Computed Replacements in an Antibody Fv Against a Response Regulator

The most distinctive feature of the site was an exposed phenylalanine, held in a short loop between two helices of the target and followed there by a leucine and a serine. The target was a response regulator transcription factor from Actinomycetes, and the sequence studied may be a single domain of it. Around the loop the surface was mostly polar, with two arginines, a glutamate, a histidine, and several threonines and asparagines. The binder was an antibody Fv, whose heavy and light chains were each numbered sequentially from their first residue.

Target sequence: MQATLLAATTPPPAAAAPETVPVPAADREPPDHLTQREAEILTLIARGLTNTEIATTLFLSNNTVKTHINRIFAKTASRDRVAATRYARDHGMG

Starting design: VH: QVQLVESGAEVKKPGSSVKVSCKASGGSLRDDVISWVRQAPGQGPEWMGGIIATYGATKYAPKFQGRVTITADDFAGTVYMELSSLRSEDTAMYYCAKGGDDDMDDTFDVWGKGTTVTVSS VL: QSVLTQPPSVSAAPGQKVTISCSGSSSNLASFDVSWYQQLPGTAPKLLIYDNDKRPSGIPDRFSGSKSGTSATLGITGLQTGDEADYYCGTLDNSSTKAIVFGGGTKLTVL

Predicted structure:
Amino acid sequence: MQATLLAATTPPPAAAAPETVPVPAADREPPDHLTQREAEILTLIARGLTNTEIATTLFLSNNTVKTHINRIFAKTASRDRVAATRYARDHGMG
Amino acid sequence: QVQLVESGAEVKKPGSSVKVSCKASGGSLRDDVISWVRQAPGQGPEWMGGIIATYGATKYAPKFQGRVTITADDFAGTVYMELSSLRSEDTAMYYCAKGGDDDMDDTFDVWGKGTTVTVSS
Amino acid sequence: QSVLTQPPSVSAAPGQKVTISCSGSSSNLASFDVSWYQQLPGTAPKLLIYDNDKRPSGIPDRFSGSKSGTSATLGITGLQTGDEADYYCGTLDNSSTKAIVFGGGTKLTVL
Repeated sequence: MQATLLAATTPPPAAAAPETVPVPAADREPPDHLTQREAEILTLIARGLTNTEIATTLFLSNNTVKTHINRIFAKTASRDRVAATRYARDHGMG
Repeated sequence: QVQLVESGAEVKKPGSSVKVSCKASGGSLRDDVISWVRQAPGQGPEWMGGIIATYGATKYAPKFQGRVTITADDFAGTVYMELSSLRSEDTAMYYCAKGGDDDMDDTFDVWGKGTTVTVSS
Repeated sequence: QSVLTQPPSVSAAPGQKVTISCSGSSSNLASFDVSWYQQLPGTAPKLLIYDNDKRPSGIPDRFSGSKSGTSATLGITGLQTGDEADYYCGTLDNSSTKAIVFGGGTKLTVL
């Protein structure tokens, strides 16, 4: 599965009924005071996207993606992507 | 401090295409998001699209999808914008603009001086 | 035409205060941060405010910004004749494909 479809498909609420999961991804308040951008990036991390794929999906520079990832790791007390992925799944993201 | 310079002014006939370039003085555009924004006389700016230069990934405003093509040179740090099927309404000042880094990632923090494209018969 | 609505003009005397509004919708200003640009006559736009209320280096603190709901405001105090310019709000819009949109602009006249 291409994670870029998820950015396009998590998407406009009118396009498809979301799964019946308790919390739709689009507008929920992110945990630990993550910004909306940081929550978007964390969701994509949890879906297995690389920095390049995140950058192209969100139309951000490589430096900006790296900066947000570092902030996410700090805010979620995650030492690496595996830990951040676990955090995201524990909080119903991704 | 990075400065952006667009190629020189152009006068074009309706139905033709124009290709404008954008270069950074004193650096490269490789790690940047570069957008093209136009401004018709007496009007507000209008985002046309942009490119993540290092990846060649593009995004276009719906109004220009199909008429605009944005490309980048791998090594020289030059970004190009080509607008096809020109008509008089495309007469405007065309700017390249650098997306901001980090917290400014949804802004344009450096603008070129702009170049005029005039479409007349 | 513009997704973001600004008054076409405002005016005030030197030394006074003025505000410039920007009105949008849930697909833009309610969801995304606003930026403001100053365009002096014959020049390119210049970033004045980002992230709703933050100033880039070199922008004096008499320029301020705020955003609430679908509305944003640029404030300018201690008006100077050099502030005479067009001012544009900008933000992301996600009503279709996510895109950058600008207001139609507000001409500030300093009388």

In the starting design, heavy Val33, Ile52 and Lys59 lay against target Phe59, while heavy Tyr55 and Ala57 met target Thr56. The third heavy loop was acidic: Asp103 formed a salt bridge with target Arg71, and Asp105 another with target Arg37. Light Lys98 paired with target Glu40, although target Arg37, of like charge, was close by. All structures were models, and every effect on binding was predicted from those modeled interfaces; nothing was measured. Each step below was compared with the best design so far, called the reference.

1. The replacements were heavy Tyr55→Lys + heavy Asp101→Leu. Tyr55 lay against target Thr52 and Thr56 and hydrogen-bonded to target Asn62; Asp101 had only slight contact with target Ser61 and Thr64. With both replacements, the hold of the binder on the target was predicted to loosen, and the reference stayed as it was. The model did not place the new side chains reliably, so their contacts are unknown. One possible reason is the loss of the tyrosine's aromatic ring, but the two changes were not separated.

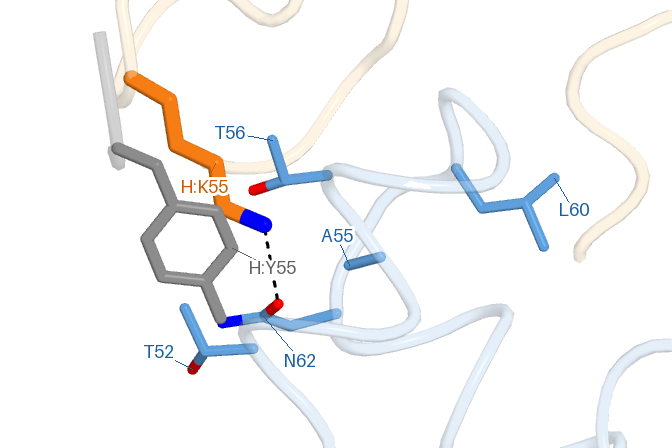
Close-up of heavy Tyr55→Lys, with the old side chain in gray, the new one in orange, and target Thr52, Ala55, Thr56, Leu60 and Asn62 in blue. Here and below, any dashes link polar atoms that lie close in one sampled model; the discussion ignores those that don't recur across predictions.

2. The replacements were heavy Gly50→Ile + heavy Lys59→Ile + heavy Gly100→Asn. Lys59 lay along target Phe59, Gly50 only grazed the same residue, and Gly100 came near target Thr64. It seems that this variant would bind the target less strongly than the reference, which was therefore kept. No trustworthy placement was obtained for the variant. Two of the changes put side chains where glycine had none, so crowding may have contributed, though the share of each replacement is unknown.

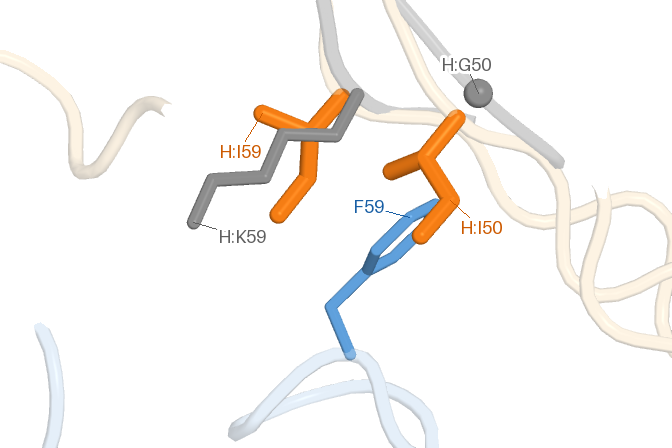
Close-up of heavy Lys59→Ile and heavy Gly50→Ile near target Phe59, with the variant laid onto the earlier design's pose.

3. The replacements were heavy Asp31→Val + heavy Gly50→Trp + heavy Ile52→Met. Asp31 made slight contact with target Ser61 and Asn63, Gly50 with target Phe59, and Ile52 sat firmly against target Thr56 and Phe59. For the target, the combination was predicted to be unfavorable, and the reference was retained. The new contacts could not be read with confidence. The large indole at position 50 may have been hard to accommodate, but nothing here isolated it from the other two changes.

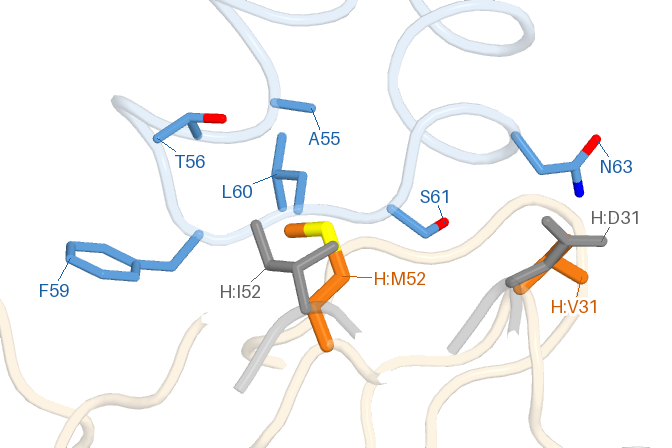
Close-up of heavy Ile52→Met and heavy Asp31→Val, with target Ala55, Thr56, Phe59, Leu60, Ser61 and Asn63.

4. The replacement was heavy Ile52→Val, made alone. Ile52 lay against target Thr56 and Phe59. The modeled complex suggests that this replacement, versus the reference, loosens binding to the target, so isoleucine was kept. The pose was too uncertain to show what Val52 touched. Valine is the smaller side chain and probably covered less of the surface that isoleucine had filled.

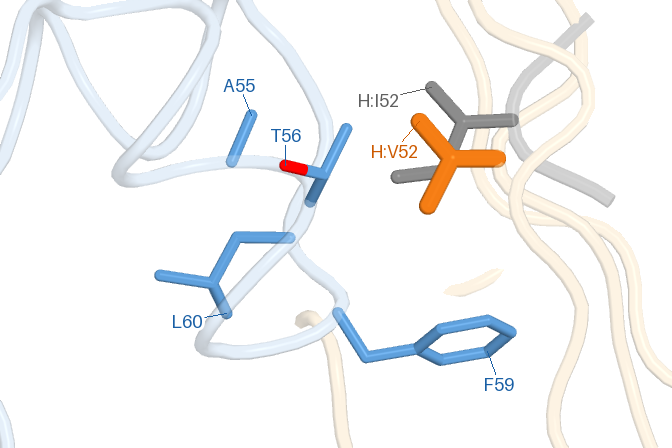
Close-up of heavy Ile52→Val, with target Ala55, Thr56, Phe59 and Leu60.

5. The replacements were heavy Ile51→Trp + heavy Ile52→Leu. Ile51 had only a marginal contact with target Phe59, whereas Ile52 packed against both target Thr56 and Phe59. With the pair in place, the hold on the target was predicted to loosen, and neither was adopted. Again the model gave no dependable view of the new contacts. Tryptophan is much bulkier than isoleucine and may have disturbed the loop, but a contribution from Leu52 cannot be excluded.

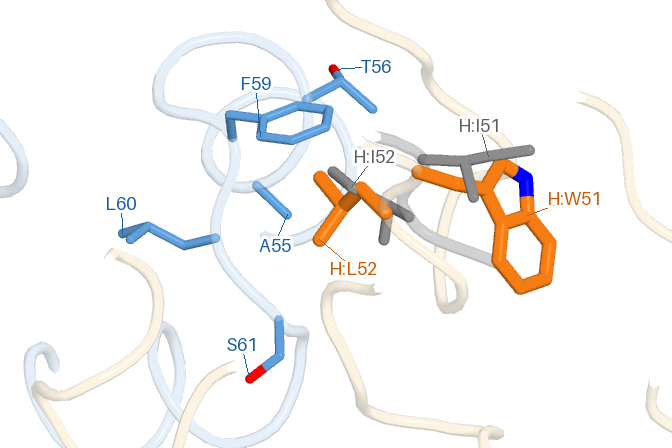
Close-up of heavy Ile52→Leu and heavy Ile51→Trp, with target Ala55, Thr56, Phe59, Leu60 and Ser61, the variant laid onto the earlier design's pose.

6. The replacement was heavy Asp105→Glu, made alone. Asp105 formed a salt bridge with target Arg37, hydrogen-bonded to target His68, and packed on target Leu60 and Thr64. It seems that the Glu105 variant would bind the target more strongly than the reference, and it became the new reference. Glu105 kept all of these contacts while the pose shifted: heavy Asp101 gained a hydrogen bond to target Ser61, and light Lys98 lost its salt bridge with target Glu40. The longer acid probably preserved the charge pairing while letting the binder settle differently.

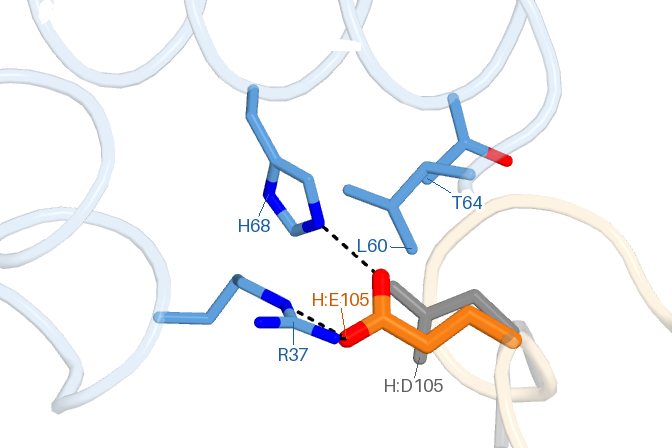
Close-up of heavy Asp105→Glu, with target Arg37, Leu60, Thr64 and His68.

7. The replacements were heavy Thr58→Pro + heavy Asp101→Glu. Thr58 made slight contact with target Phe59, and Asp101 now hydrogen-bonded to target Ser61. For the target, this pair was predicted to be unfavorable, and the reference was unchanged. The variant's contacts could not be assigned reliably. Proline restricts the backbone and may have strained the second heavy loop, but the glutamate was not tested apart from it.

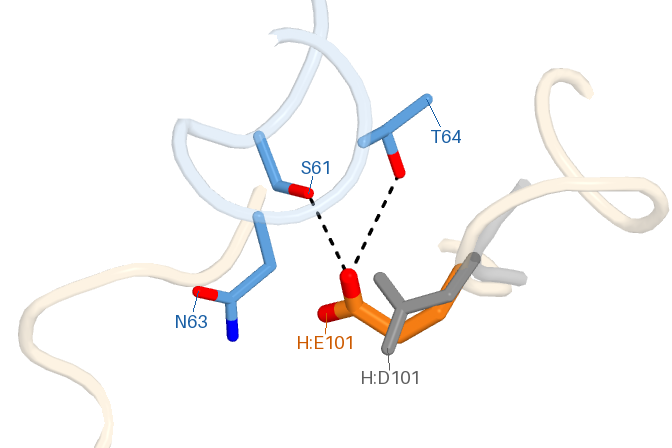
Close-up of heavy Asp101→Glu, with target Ser61, Asn63 and Thr64.

8. The replacements were heavy Gly50→Leu + heavy Asp102→His. Gly50 grazed target Phe59; Asp102 packed on target Thr67 and hydrogen-bonded to it, while its backbone hydrogen-bonded to target Thr64. The modeled complex suggests that the pair, versus the reference, greatly loosens binding to the target, and it was dropped. The new arrangement was not resolved with any certainty. Histidine lacks the carboxylate of aspartate, which may have cost the contact with target Thr67, though Leu50 could equally have contributed.

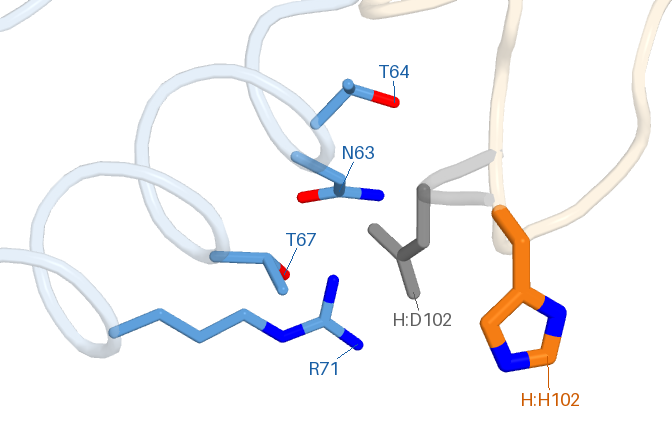
Close-up of heavy Asp102→His, with target Asn63, Thr64, Thr67 and Arg71, the variant laid onto the earlier design's pose.

9. The replacements were heavy Val33→Ile + light Phe32→Tyr + light Thr97→Asn. Val33 lay against target Phe59, Leu60 and Ser61, while neither light residue had a steady contact with the target. With all three, the hold of the binder on the target was predicted to tighten greatly, and all were carried forward. Ile33 kept target Phe59 and Leu60; light Tyr32 packed on target Gln36 and Glu40 and hydrogen-bonded to Glu40; light Asn97 came near target Glu19. The pose shifted, restoring the salt bridge from light Lys98 to target Glu40 and adding one from heavy Asp106 to target Arg37. The additional polar and charged contacts probably helped, but the gain belongs to the group.

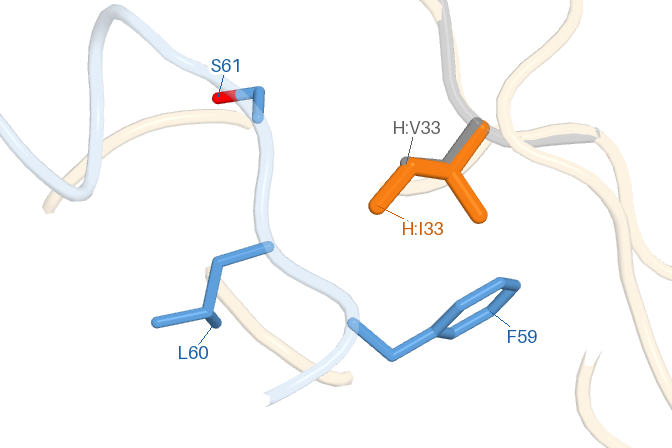
Close-up of heavy Val33→Ile, with target Phe59, Leu60 and Ser61, the old binder laid onto the new pose.

10. The replacements were heavy Asp103→Asn + light Leu92→Ile. Asp103 held target Arg71 in a salt bridge, and light Leu92 touched target Arg37 lightly. It seems that this variant would bind the target far less strongly than the reference, which was kept. Asn103 still hydrogen-bonded to target Arg71, and Ile92 retained its light touch, but heavy Asp101 lost target Ser61 and heavy Asp102 lost its backbone hydrogen bond to target Thr64 and its packing on Thr67. Asparagine is neutral, so the loss of charge pairing with the arginine is a likely part of the cause.

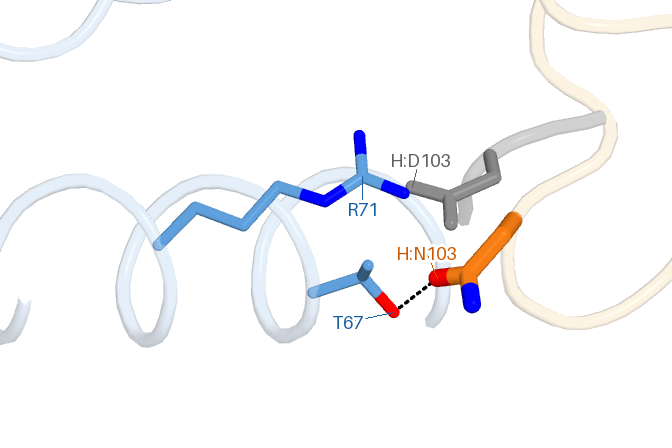
Close-up of heavy Asp103→Asn, with target Thr67 and Arg71, the old binder laid onto the new pose.

11. The replacements were heavy Asp31→Leu + heavy Ile52→Ser + heavy Asp103→Gly. In the reference, Asp31 packed on target Ser61 and Asn62, and its side chain hydrogen-bonded to the backbone of target Asn62 and Asn63; Ile52 lay on target Phe59, and Asp103 paired with target Arg71. For the target, the trio was predicted to be strongly unfavorable, and it was rejected. All three new residues had only marginal contacts, and heavy Asp101 and Asp102 lost the same contacts as in step 10. Heavy Tyr55 gained packing on target Ala55. The smaller or uncharged side chains probably gave up both packing and charge pairing, in proportions that cannot be separated.

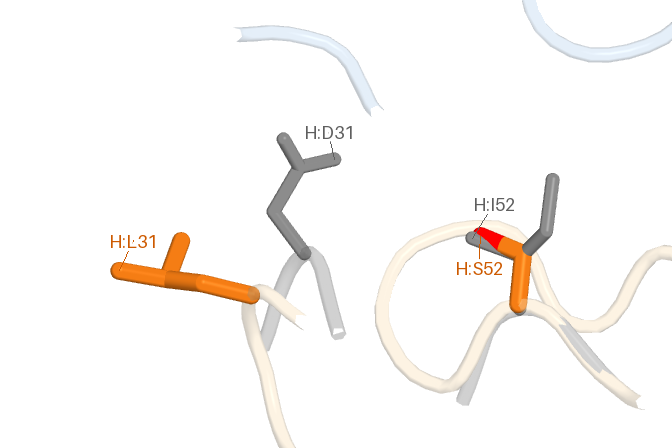
Close-up of heavy Ile52→Ser and heavy Asp31→Leu, the old binder laid onto the new pose, with no target residue close enough to be drawn.

12. The replacement was light Asn94→Ser, made alone. Asn94 had only a slight contact with target Glu40. The modeled complex suggests that this replacement, versus the reference, loosens binding to the target, and asparagine was kept. Ser94 had no steady contact, light Tyr32 lost its packing on target Gln36 and its hydrogen bond to Glu40, and heavy Glu105 no longer packed on target His68. The smaller serine may have supported the neighboring light-chain contacts less well.

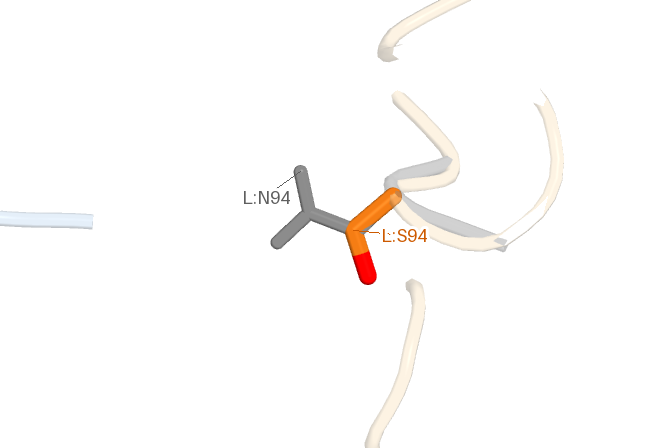
Close-up of light Asn94→Ser, the old binder laid onto the new pose, with no target residue close enough to be drawn.

13. The replacement was light Ala30→Arg, made alone. Ala30 had no steady contact with the target. With this replacement, the hold of the binder on the target was predicted to be essentially unchanged, and the reference stayed in place. Arg30 made no steady contact either, which is consistent with the absence of an effect.

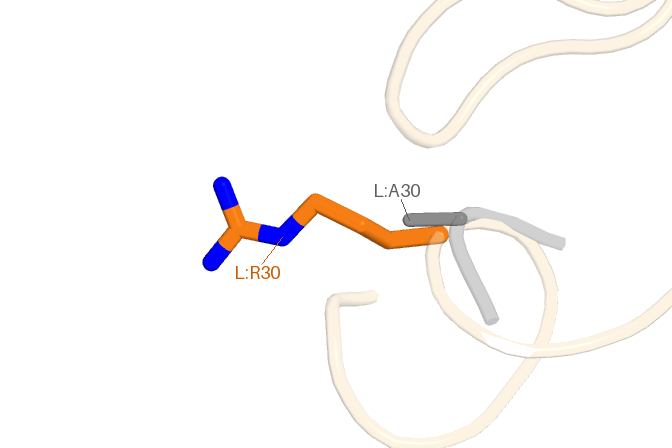
Close-up of light Ala30→Arg, with no target residue close enough to be drawn.

14. The replacements were light Asp33→Gly + light Asp53→Asn. Neither aspartate had a steady contact with the target. It seems that this variant would bind the target more strongly than the reference, and both replacements were carried forward. Gly33 and Asn53 also stayed clear of the target, and heavy Glu105 lost its packing on target His68. The contacts therefore do not explain the gain, and neither replacement can be singled out.

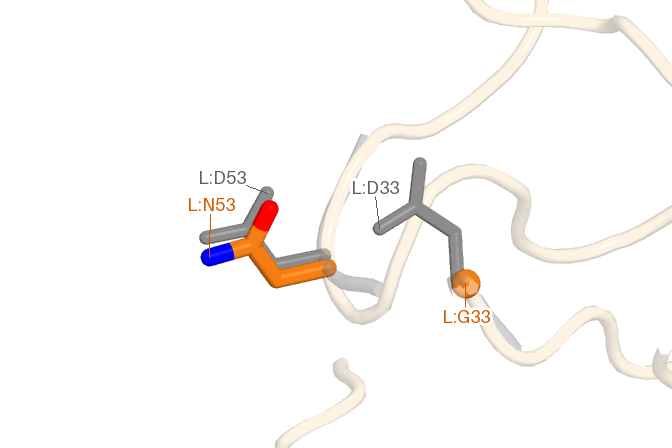
Close-up of light Asp33→Gly and light Asp53→Asn, with no target residue close enough to be drawn.

15. The replacements were heavy Ala57→Thr + heavy Asp101→Glu. Ala57 packed on target Thr56, and Asp101 hydrogen-bonded to target Ser61. For the target, the pair was predicted to have no appreciable effect, and the reference was retained. Thr57 still packed on target Thr56, while Glu101 packed on target Ser61 and hydrogen-bonded to Asn63 instead; heavy Tyr55 lost its packing on target Asn62. Glutamate kept the acid's charge and found another polar partner, which may be why little changed.

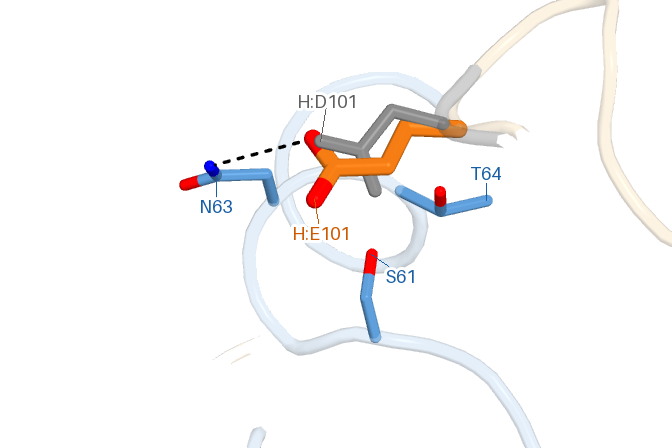
Close-up of heavy Asp101→Glu, with target Ser61, Asn63 and Thr64.

16. The replacements were heavy Ile33→Leu + heavy Tyr55→Pro + light Asn94→Phe. Ile33 packed on target Phe59 and Leu60; Tyr55 packed on target Thr52, Thr56 and Asn62 and hydrogen-bonded to Asn62; light Asn94 lightly touched target Gln36 and Glu40. The modeled complex suggests that the trio, versus the reference, greatly loosens binding to the target, and it was not adopted. Leu33 held target Phe59, Leu60 and Ser61, but Pro55 had only slight contacts and Phe94 no steady one. Light Ser31 and Tyr32 lost their packing on target Gln36, and Tyr32 its hydrogen bond to Glu40. New contacts from heavy Asp31, Ile52 and Thr54 did not compensate. Proline lacks the tyrosine's ring and hydroxyl, a probable but not isolated cause.

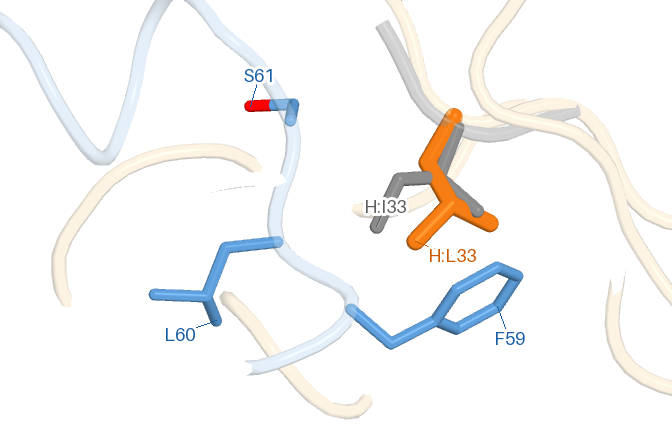
Close-up of heavy Ile33→Leu, with target Phe59, Leu60 and Ser61, the old binder laid onto the new pose.

The best design overall was the variant from step 14. It combined heavy Val33→Ile and Asp105→Glu with light Phe32→Tyr, Asp33→Gly, Asp53→Asn and Thr97→Asn, and was predicted to bind far more strongly than the starting design.

Final design: VH: QVQLVESGAEVKKPGSSVKVSCKASGGSLRDDIISWVRQAPGQGPEWMGGIIATYGATKYAPKFQGRVTITADDFAGTVYMELSSLRSEDTAMYYCAKGGDDDMEDTFDVWGKGTTVTVSS VL: QSVLTQPPSVSAAPGQKVTISCSGSSSNLASYGVSWYQQLPGTAPKLLIYDNNKRPSGIPDRFSGSKSGTSATLGITGLQTGDEADYYCGTLDNSSNKAIVFGGGTKLTVL

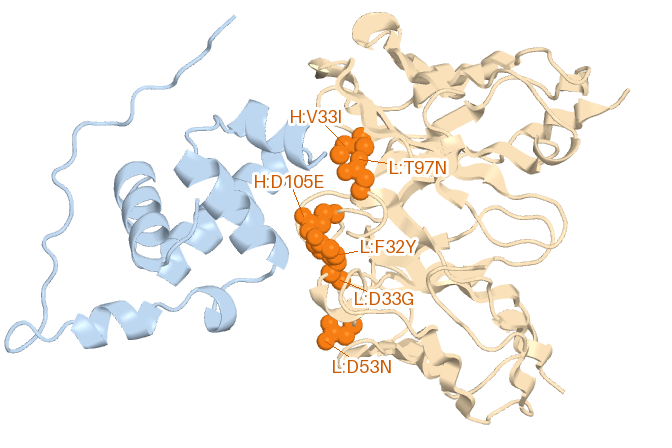
The whole final complex, with the target in pale blue, the binder in pale orange, and the side chains that differ from the start as orange spheres.

Taken together, the predictions favored a binder that covers the exposed loop with compact aliphatic side chains and surrounds it with acids. At heavy 52 they favored isoleucine: valine alone was worse, and methionine, leucine and serine all failed in combinations. Isoleucine also served at heavy 33, although its own share of the gain was never isolated. Heavy Tyr55 supplied packing and a hydrogen bond to target Asn62, and both variants lacking it fared worse, each alongside other changes.

Target Arg37 and Arg71 called for negative charge. Glutamate at heavy 105 was the clearest case, since it was tested alone. Aspartate appeared best kept at heavy 103, and probably at heavy 102, though their replacements were never tested singly. At heavy 101 an acid seemed suitable: glutamate was neutral in one pairing and part of a loss in another. On the light chain, Tyr32 and Lys98 suited target Glu40, and Asn94 was worth keeping despite its slight contact.

The predictions advised against filling heavy Gly50, where isoleucine, tryptophan and leucine all accompanied losses, and against trading the acids facing the arginines for neutral residues. Light positions away from the target were more permissive, but the gain from step 14 showed that contacts alone did not account for every result.